# Nanobody mutations at the interface with a phage tail assembly protein

The target, a phage tail assembly protein from Enterobacteriaceae (possibly one domain of it): MEAFLDSMIIPLSRPYTIDGVEYSELTMYEPKLRDKILFSKDKGDIEEKSARMMARLLNVSEQALYDLPACDYSRIEEAFNELVKTPTERKPIFS

The starting nanobody (VHH): EVQLVESGGGLVQPGRSLTLSCAASGFTGGFVWMGWYRQAPGKQRELVAAIIAIYYSYADSVKGRFTISRDNAKNSIYLQMNSLRPEDTALYYCAAHVTGNGGRGYWGQGTQVTVSS

Backbone model:
């Protein structure tokens, strides 16, 4: 079983164009202390500041996330929940 | 079915403290976030405090007075409310957003907190 060290690949339910480029998957990078600090200073509602944090970790615009189907955003949330664990505790969630 | 059950509301004098509890059951996925909202009569519901993984969020009006915490063994969250003010009077709701249930949000029925002399 492979451990996820610093990123996770998230397959999308269908291809999407984001910032002029077509993606069938996204890569989320492991949150760092900077991300915790930026989240705590963000004054938005919980859903807005969560989306901004996810967009930063995916290196995409916040607008791109707002245009995703809810099922794909849910996959992004699951990946985040794994990446906050230590690498040895992480589990594959996409086959 | 996911259920959120709040407890701990009541009538208290200004300056006193109160602890709210919310027990969660009936879910198969993990939590994206859990938190507390409140709604005073004639006002919109507002976020009070929330936990997303290891990250915390508080409304500006409660920072330094309220503390959210979680007990994963009991699937519960708590809101410690110190230095209560009359403007904290509201119906307090536990809320959660879980994975595995189609990414749904859930609400408790609420527990009343009244701060008056």
């Amino acid at each position: 079983m492979e451990a996820f060290l610093d990123s996770m690949i998230i397959p999308l339910s269908r291809p999407y164009t984001i910032d002029g480029v077509e993606y069938s998957e996204l890569t989320m990078y492991e949150p760092k202390l900077r991300d915790k600090i930026l989240f705590s200073k963000d004054k938005g509602d919980i859903e807005e500041k969560s989306a901004r944090m996810m967009a930063r970790l995916l290196n995409v615009s916040e607008q791109a996330l707002y245009d995703l189907p809810a099922c794909d955003y849910s996959r992004i949330e699951e990946a985040f929940n794994e990446l906050v664990k230590t690498p040895t505790e992480r589990k594959p969630i996409f086959s | 079915e996911v259920q959120l059950v709040e407890s701990g509301g009541g009538l208290v004098q200004p300056g006193r403290s109160l602890t709210l509890s919310c027990a969660a059951s009936g879910f198969t996925g993990g939590f994206v976030w859990m938190g507390w909202y409140r709604q005073a009569p004639g006002k919109q519901r507002e976020l009070v405090a929330a936990i997303i993984a290891i990250y915390y969020s508080y409304a500006d009006s409660v920072k330094g007075r309220f503390t959210i915490s979680r007990d994963n063994a009991k699937n519960s969250i708590y809101l410690q409310m110190n230095s209560l003010r009359p403007e904290d009077t509201a119906l307090y709701y536990c809320a959660a957003h879980v994975t595995g249930n189609g990414g749904r949000g859930y609400w408790g029925q609420g527990t009343q907190v009244t701060v008056s002399s």

The modelled site was mostly helical, mixing hydrophobic target residues (Phe39, Ile46, Met53, Phe80) with charged ones (Glu47, Lys49, Glu77, Glu78). All structures and binding effects were computed rather than measured. Numbering runs sequentially along each chain, not by an antibody scheme. Every mutation was made in the nanobody, on the best design so far, called the parent.

## CDR2 and the flanks of CDR3

The first design changed tyrosine 55 to tryptophan and serine 57 to asparagine in CDR2, and histidine 97 to phenylalanine in CDR3. The starting nanobody could not be placed reliably on the target, so the old residues had no assignable contacts. In the prediction, this set underperformed the parent. Its placement was also uncertain, leaving the loss unexplained.

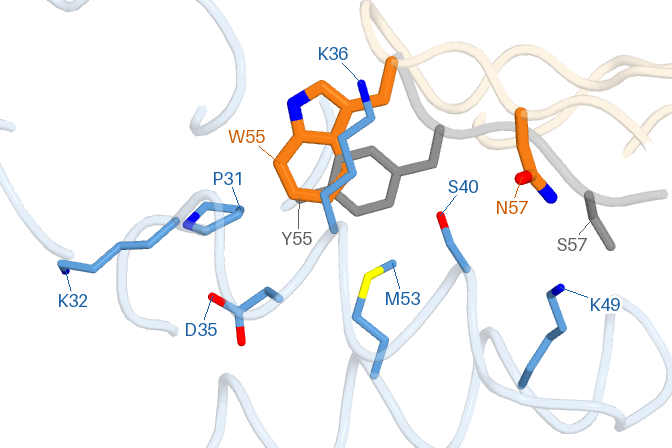
Tyrosine 55 to tryptophan and serine 57 to asparagine, with old side chains gray, new ones orange, and target residues including Lys36 and Lys49 blue. Here and below, any dashes link polar atoms that lie close in one sampled model; some don't hold up in repeat predictions, and the text doesn't count them.

Again on the starting sequence, isoleucine 52 went to proline, alanine 53 to serine and tyrosine 55 to phenylalanine, all in CDR2. Together they disfavored predicted binding. No dependable binding mode emerged to show why.

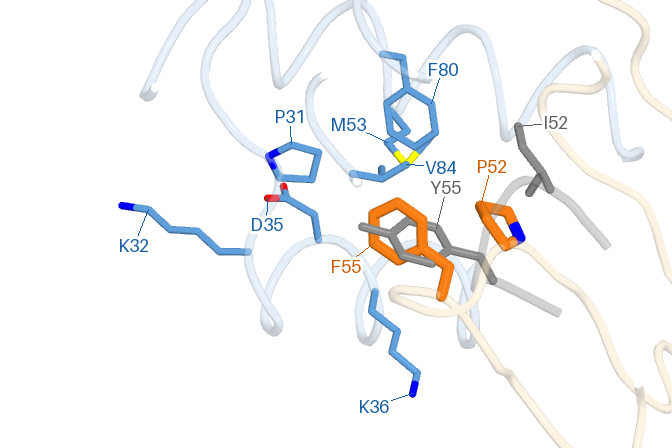
Tyrosine 55 to phenylalanine and isoleucine 52 to proline, with target Pro31, Lys36, Met53 and Phe80.

Isoleucine 52 to aspartate, assessed alone against the target, gave a computed loss in affinity. The geometry remained unresolved, although a charge may have been a poor substitute for a hydrophobic side chain here.

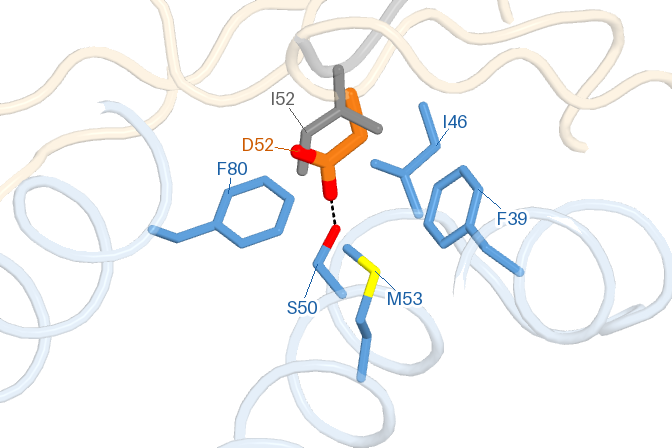
Isoleucine 52 to aspartate, with target Phe39, Ser50, Met53 and Phe80.

Next came glycine 105 to threonine in CDR3. This design's predicted binding was stronger than the parent's. The nanobody now had a credible placement, with Thr105 hydrogen bonding to target Glu47. Threonine offers a hydroxyl and restricts the backbone more than glycine, and either could have helped. This became the parent.

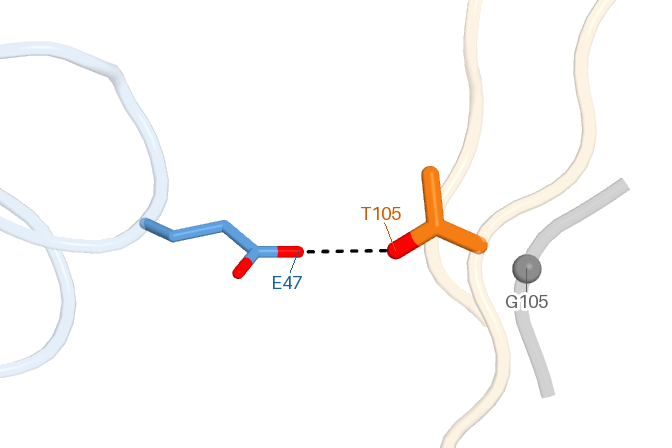
Glycine 105 to threonine, with target Glu47.

## CDR1 and CDR2 opposite target Phe39, Ile46 and Phe80

Alanine 53 to glycine was paired with tyrosine 56 to proline. In CDR2, the alanine had rested against target Phe80 and Val84, while the tyrosine only grazed target Phe39 and Ser40. The pair was predicted to enhance affinity greatly, and both were kept.

Gly53 made only slight contact with target Phe80, and Pro56 remained as peripheral as the tyrosine, but binder Ile52 gained packing against target Met53. Glycine permits unusual backbone angles and proline restricts them, so a better loop shape seemed plausible. Neither mutation could be credited separately.

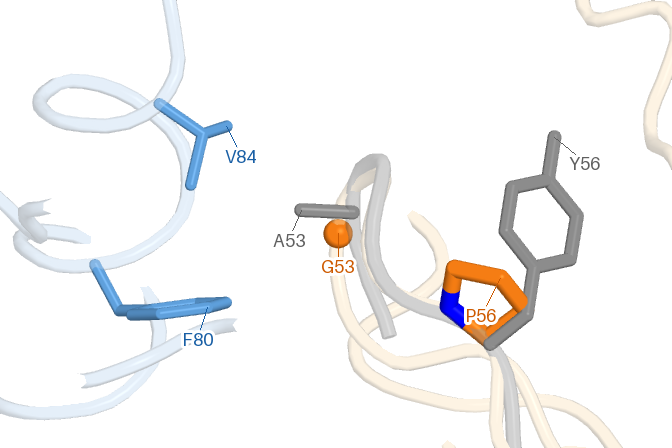
Alanine 53 to glycine and tyrosine 56 to proline, with target Phe80 and Val84.

Isoleucine 52, now sitting among target Phe39, Ser50, Met53 and Phe80, was changed to phenylalanine. The design fell far below the parent in predicted binding. The ring also reached target Met54, binder Tyr55 picked up target Phe39, and the backbone of binder Thr99 hydrogen bonded to target Ser74. However, binder Leu47 and Ser57 lost their packing on target Ile46 and Ser40, respectively. The bulkier ring may have shifted the nanobody into a poorer fit.

The same design also carried glycine 100 to valine.

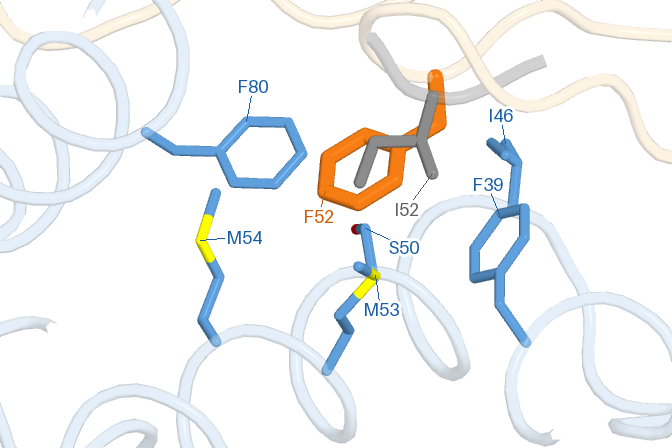
Isoleucine 52 to phenylalanine, with target Phe39, Met53, Met54 and Phe80.

Another design combined valine 32 to leucine in CDR1, alanine 50 to arginine in CDR2 and glycine 100 to glutamine in CDR3. The valine had leaned on target Glu77 and the alanine on target Ile46, while the glycine brushed target Ser74. Applied to the parent, these strongly disfavored modelled binding, and no reliable placement remained. A long, charged arginine facing a hydrophobic residue was one suspect, but it was never tested alone.

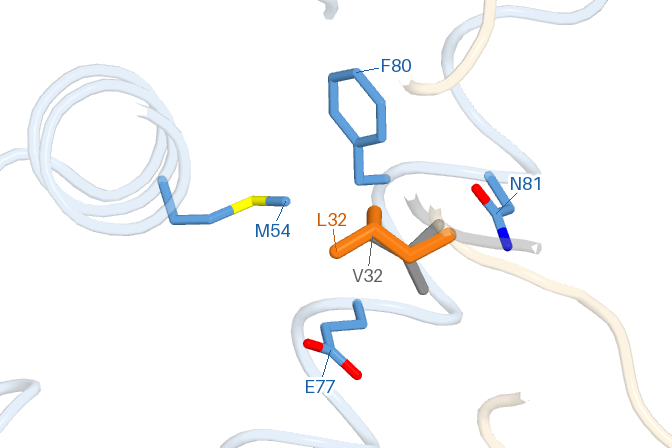
Valine 32 to leucine, with target Met54, Glu77, Phe80 and Asn81.

Tryptophan 33 to tyrosine in CDR1 came with alanine 50 to valine and isoleucine 52 to leucine. On the target, the tryptophan had touched Ile46 and Glu47, the alanine Ile46, and the isoleucine the pocket formed by Phe39, Ser50, Met53 and Phe80. The result was a predicted gain in affinity, and this design became the parent.

Tyr33 lay against target Ile46 and Ser50, Val50 reached target Phe39 as well as Ile46, and Leu52 kept the same pocket partners. Binder Tyr55 also gained target Phe39, although binder Leu47 and Ser57 let go of target Ile46 and Ser40. Better hydrophobic packing around target Phe39 was a likely benefit of the three together.

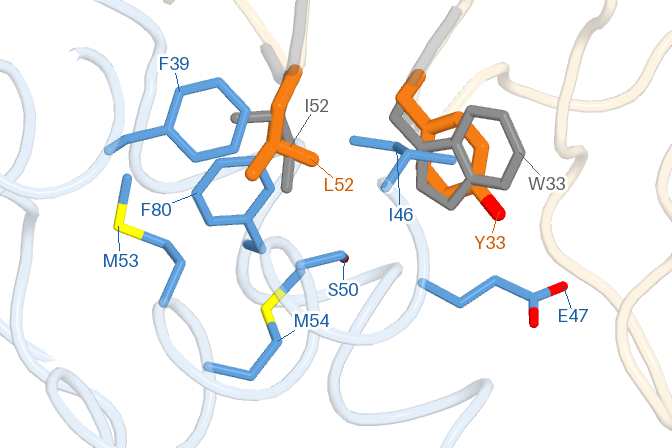
Isoleucine 52 to leucine and tryptophan 33 to tyrosine, with target Phe39, Ile46, Ser50 and Phe80.

The following design returned tyrosine 33 to tryptophan and leucine 52 to isoleucine, and changed tyrosine 55 to phenylalanine. Tyr55 had spanned target Pro31, Lys36, Phe39, Met53 and Phe80. Computed binding was weaker than the parent's. Ile52 retained the pocket contacts, but Trp33 missed target Ser50 and Phe55 lost target Phe39 and Phe80. Thinner aromatic packing may have accounted for the decline.

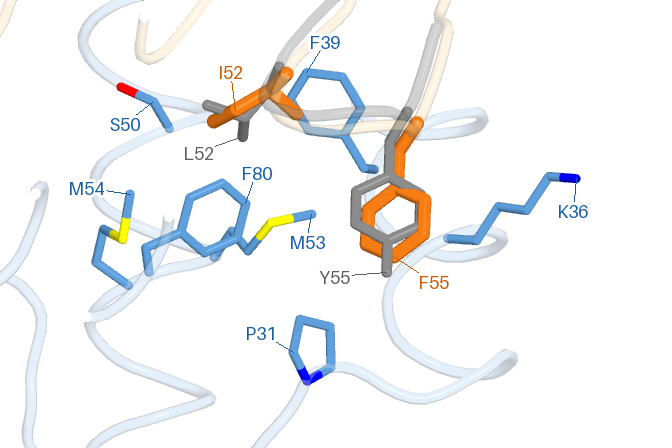
Tyrosine 55 to phenylalanine and leucine 52 to isoleucine, with target Pro31, Lys36, Phe39 and Phe80.

Tyrosine 33, against target Ile46 and Ser50, then went to phenylalanine, and leucine 52, in the pocket, to glutamine. This was predicted to reduce affinity sharply. Phe33 added contact with target Glu47, while Gln52 hydrogen bonded to target Ser50 but lost target Met53. That bond probably did not repay the cost of burying an amide among hydrophobic groups, though removing the tyrosine hydroxyl could also have mattered.

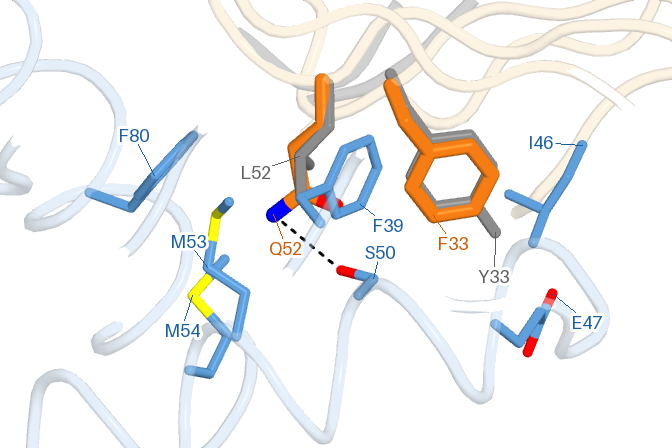
Leucine 52 to glutamine and tyrosine 33 to phenylalanine, with target Ile46, Glu47, Ser50 and Met53.

Glycine 30, a CDR1 residue that skimmed target Asn81, was changed to leucine. The design roughly matched the parent in predicted binding and was not kept. Leu30 still made only glancing contact, suggesting that it had little to pack against. Binder Thr99 exchanged packing on target Glu78 for hydrogen bonds to target Glu77 and the Ser74 backbone, with no evident net benefit.

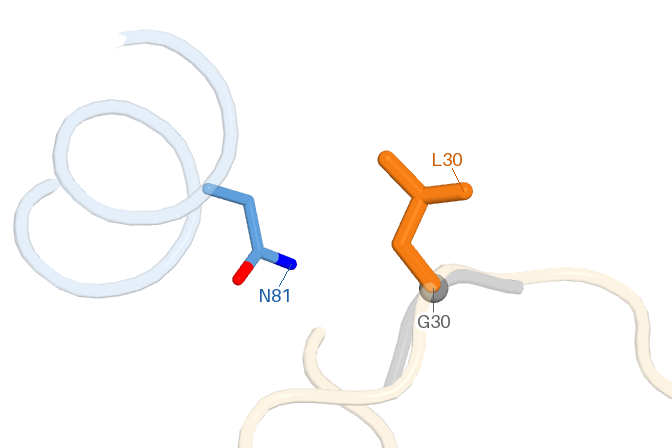
Glycine 30 to leucine, with target Asn81.

## CDR2 beside target Lys49 and Met53

Leucine 52 to isoleucine, in the pocket, was combined with serine 57 to aspartate. The serine had touched target Phe39 and hydrogen bonded to target Lys49. The pair heavily disfavored predicted binding. Asp57 formed a salt bridge with that lysine and contacted target Phe39 and Ser40, and Ile52 kept the pocket partners. However, binder Tyr33 lost target Ser50, and binder Val50 and Tyr55 both lost target Phe39. The charge pair apparently could not offset the loosened packing.

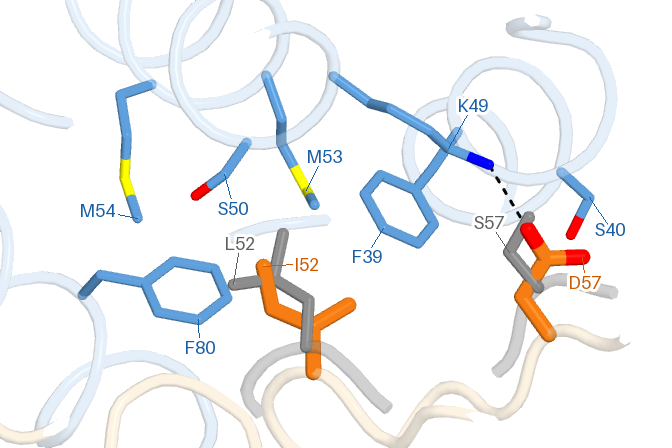
Leucine 52 to isoleucine and serine 57 to aspartate, with target Phe39, Ser40, Lys49 and Met53.

Leucine 52 to tryptophan, alone in the same pocket, gave a large loss in computed affinity. The nanobody could no longer be positioned with confidence, most likely because the indole was too big for the space.

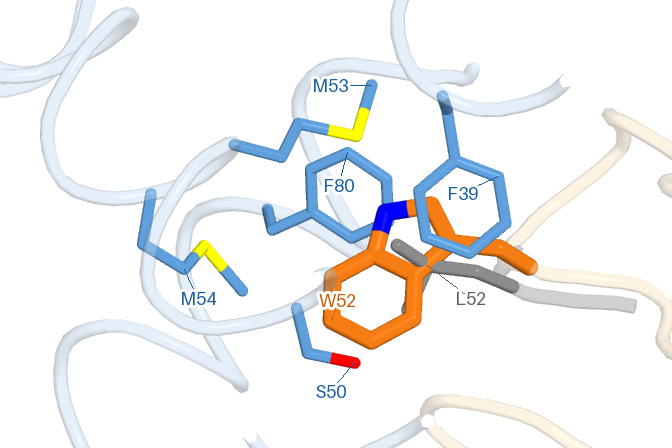
Leucine 52 to tryptophan, with target Phe39, Ser50, Met53 and Phe80.

Proline 56, in light contact with target Phe39 and Ser40, was changed to isoleucine. Modelled binding was weaker than the parent's. Ile56 touched the same residues just as lightly, and binder Leu47 gained packing on target Lys49, so contacts did not explain the loss. Proline may have been holding CDR2 in a useful shape.

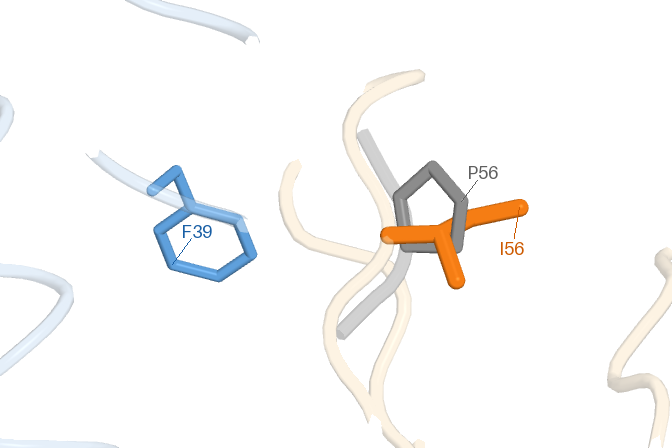
Proline 56 to isoleucine, with target Phe39.

## The CDR2 aromatic position and CDR3

One design changed valine 32 to methionine, tyrosine 55 to glutamine and histidine 97 to tyrosine. The valine had packed against target Glu77, the histidine had hydrogen bonded to it, and the tyrosine had covered the patch around target Pro31, Met53 and Phe80. The set was predicted to reduce affinity greatly.

Met32 added target Met54 and Phe80, and Tyr97 both bonded to and packed against target Glu77. Gln55, however, retained only target Lys36 and Phe39, while binder Tyr33 and Thr99 lost target Ser50 and Glu78, respectively. Removal of the ring at position 55 was a plausible cause, though not an isolated one.

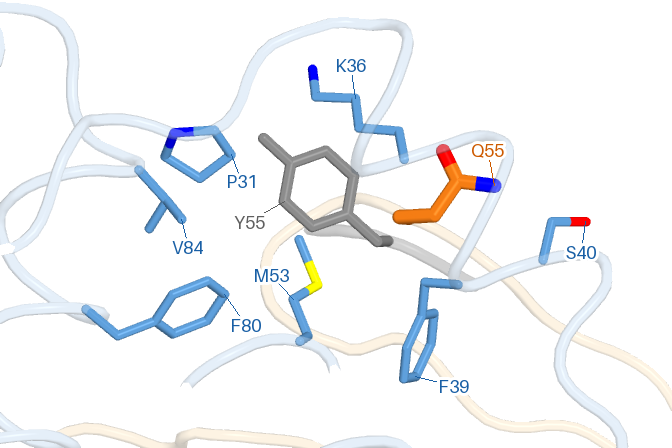
Tyrosine 55 to glutamine, with target Pro31, Lys36, Phe39, Met53 and Phe80.

Leucine 52 to proline and tyrosine 55 to phenylalanine were joined by asparagine 101 to glycine in CDR3. The first two residues had shared target Phe39, Met53 and Phe80, whereas the asparagine had no consistent partner. These mutations strongly disfavored predicted binding and left no trustworthy placement. Proline may have underfilled the pocket or distorted CDR2.

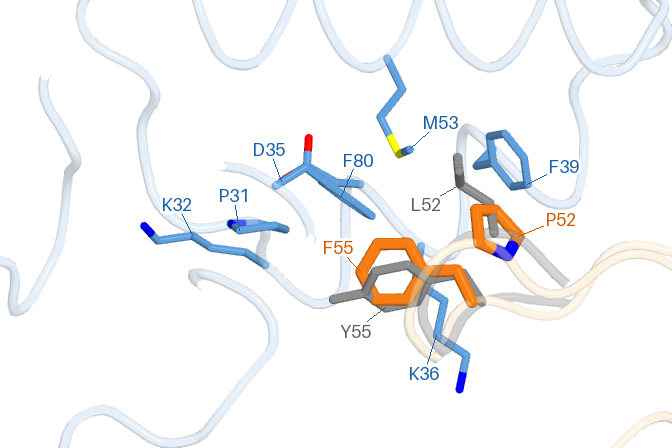
Tyrosine 55 to phenylalanine and leucine 52 to proline, with target Lys36, Phe39, Met53 and Phe80.

Glycine 102 in CDR3, which just reached target Ala70, was changed to leucine. Predicted affinity was essentially unchanged, and the parent stayed. Leu102 did pack against that alanine, but the contact was perhaps too peripheral to matter.

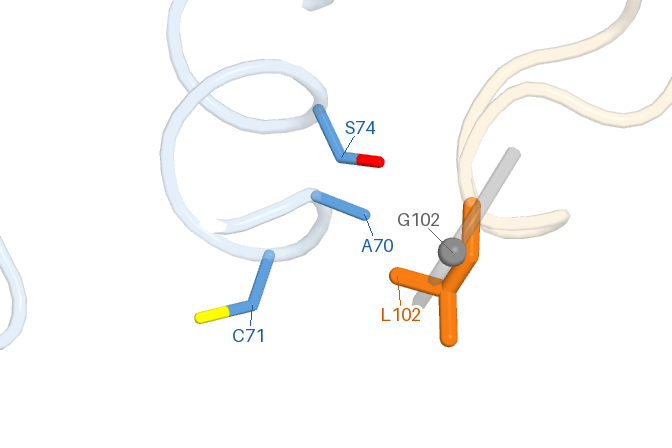
Glycine 102 to leucine, with target Ala70, Cys71 and Ser74.

## The whole interface

The best design carried Tyr33, Val50, Leu52, Gly53, Pro56 and Thr105, and had a confidently modelled interface and far better predicted binding than the start.

Its sequence: EVQLVESGGGLVQPGRSLTLSCAASGFTGGFVYMGWYRQAPGKQRELVAVILGIYPSYADSVKGRFTISRDNAKNSIYLQMNSLRPEDTALYYCAAHVTGNGGRTYWGQGTQVTVSS

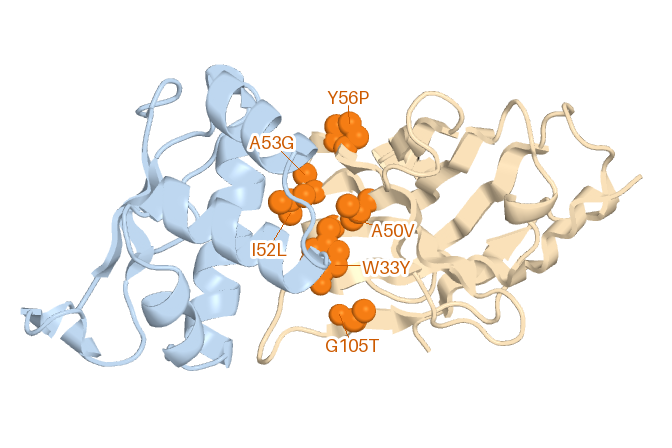
The final complex, with the target pale blue, the nanobody pale orange, and side chains that differ from the start as orange spheres.

The predictions favored close hydrophobic packing over target Phe39, Ile46, Met53 and Phe80. In the binder, that meant a medium aliphatic leucine at 52, a compact valine at 50 and tyrosine rings at 33 and 55, with Gly53 and Pro56 probably shaping the loop.

Polar contacts surrounded this core. Binder Ser57 hydrogen bonded to target Lys49, His97 to target Glu77, and the backbones of Phe31 and Gly100 to target Asn81 and Ser74. From the framework, Tyr37 bonded to target Asp45 and Asp60 paired with target Lys43, although binder Lys63 put a like charge nearby. Threonine was favored over glycine at 105, but its bond to target Glu47 was not among the final contacts.

The predictions argued against charged, polar, aromatic or proline residues at binder position 52. Every design replacing binder Tyr55 or Ser57 also did worse, always alongside other mutations, and leucine at binder positions 30 or 102 bought nothing. Overall, they favored preserving the fit of the core over adding a hydrogen bond or salt bridge at its expense.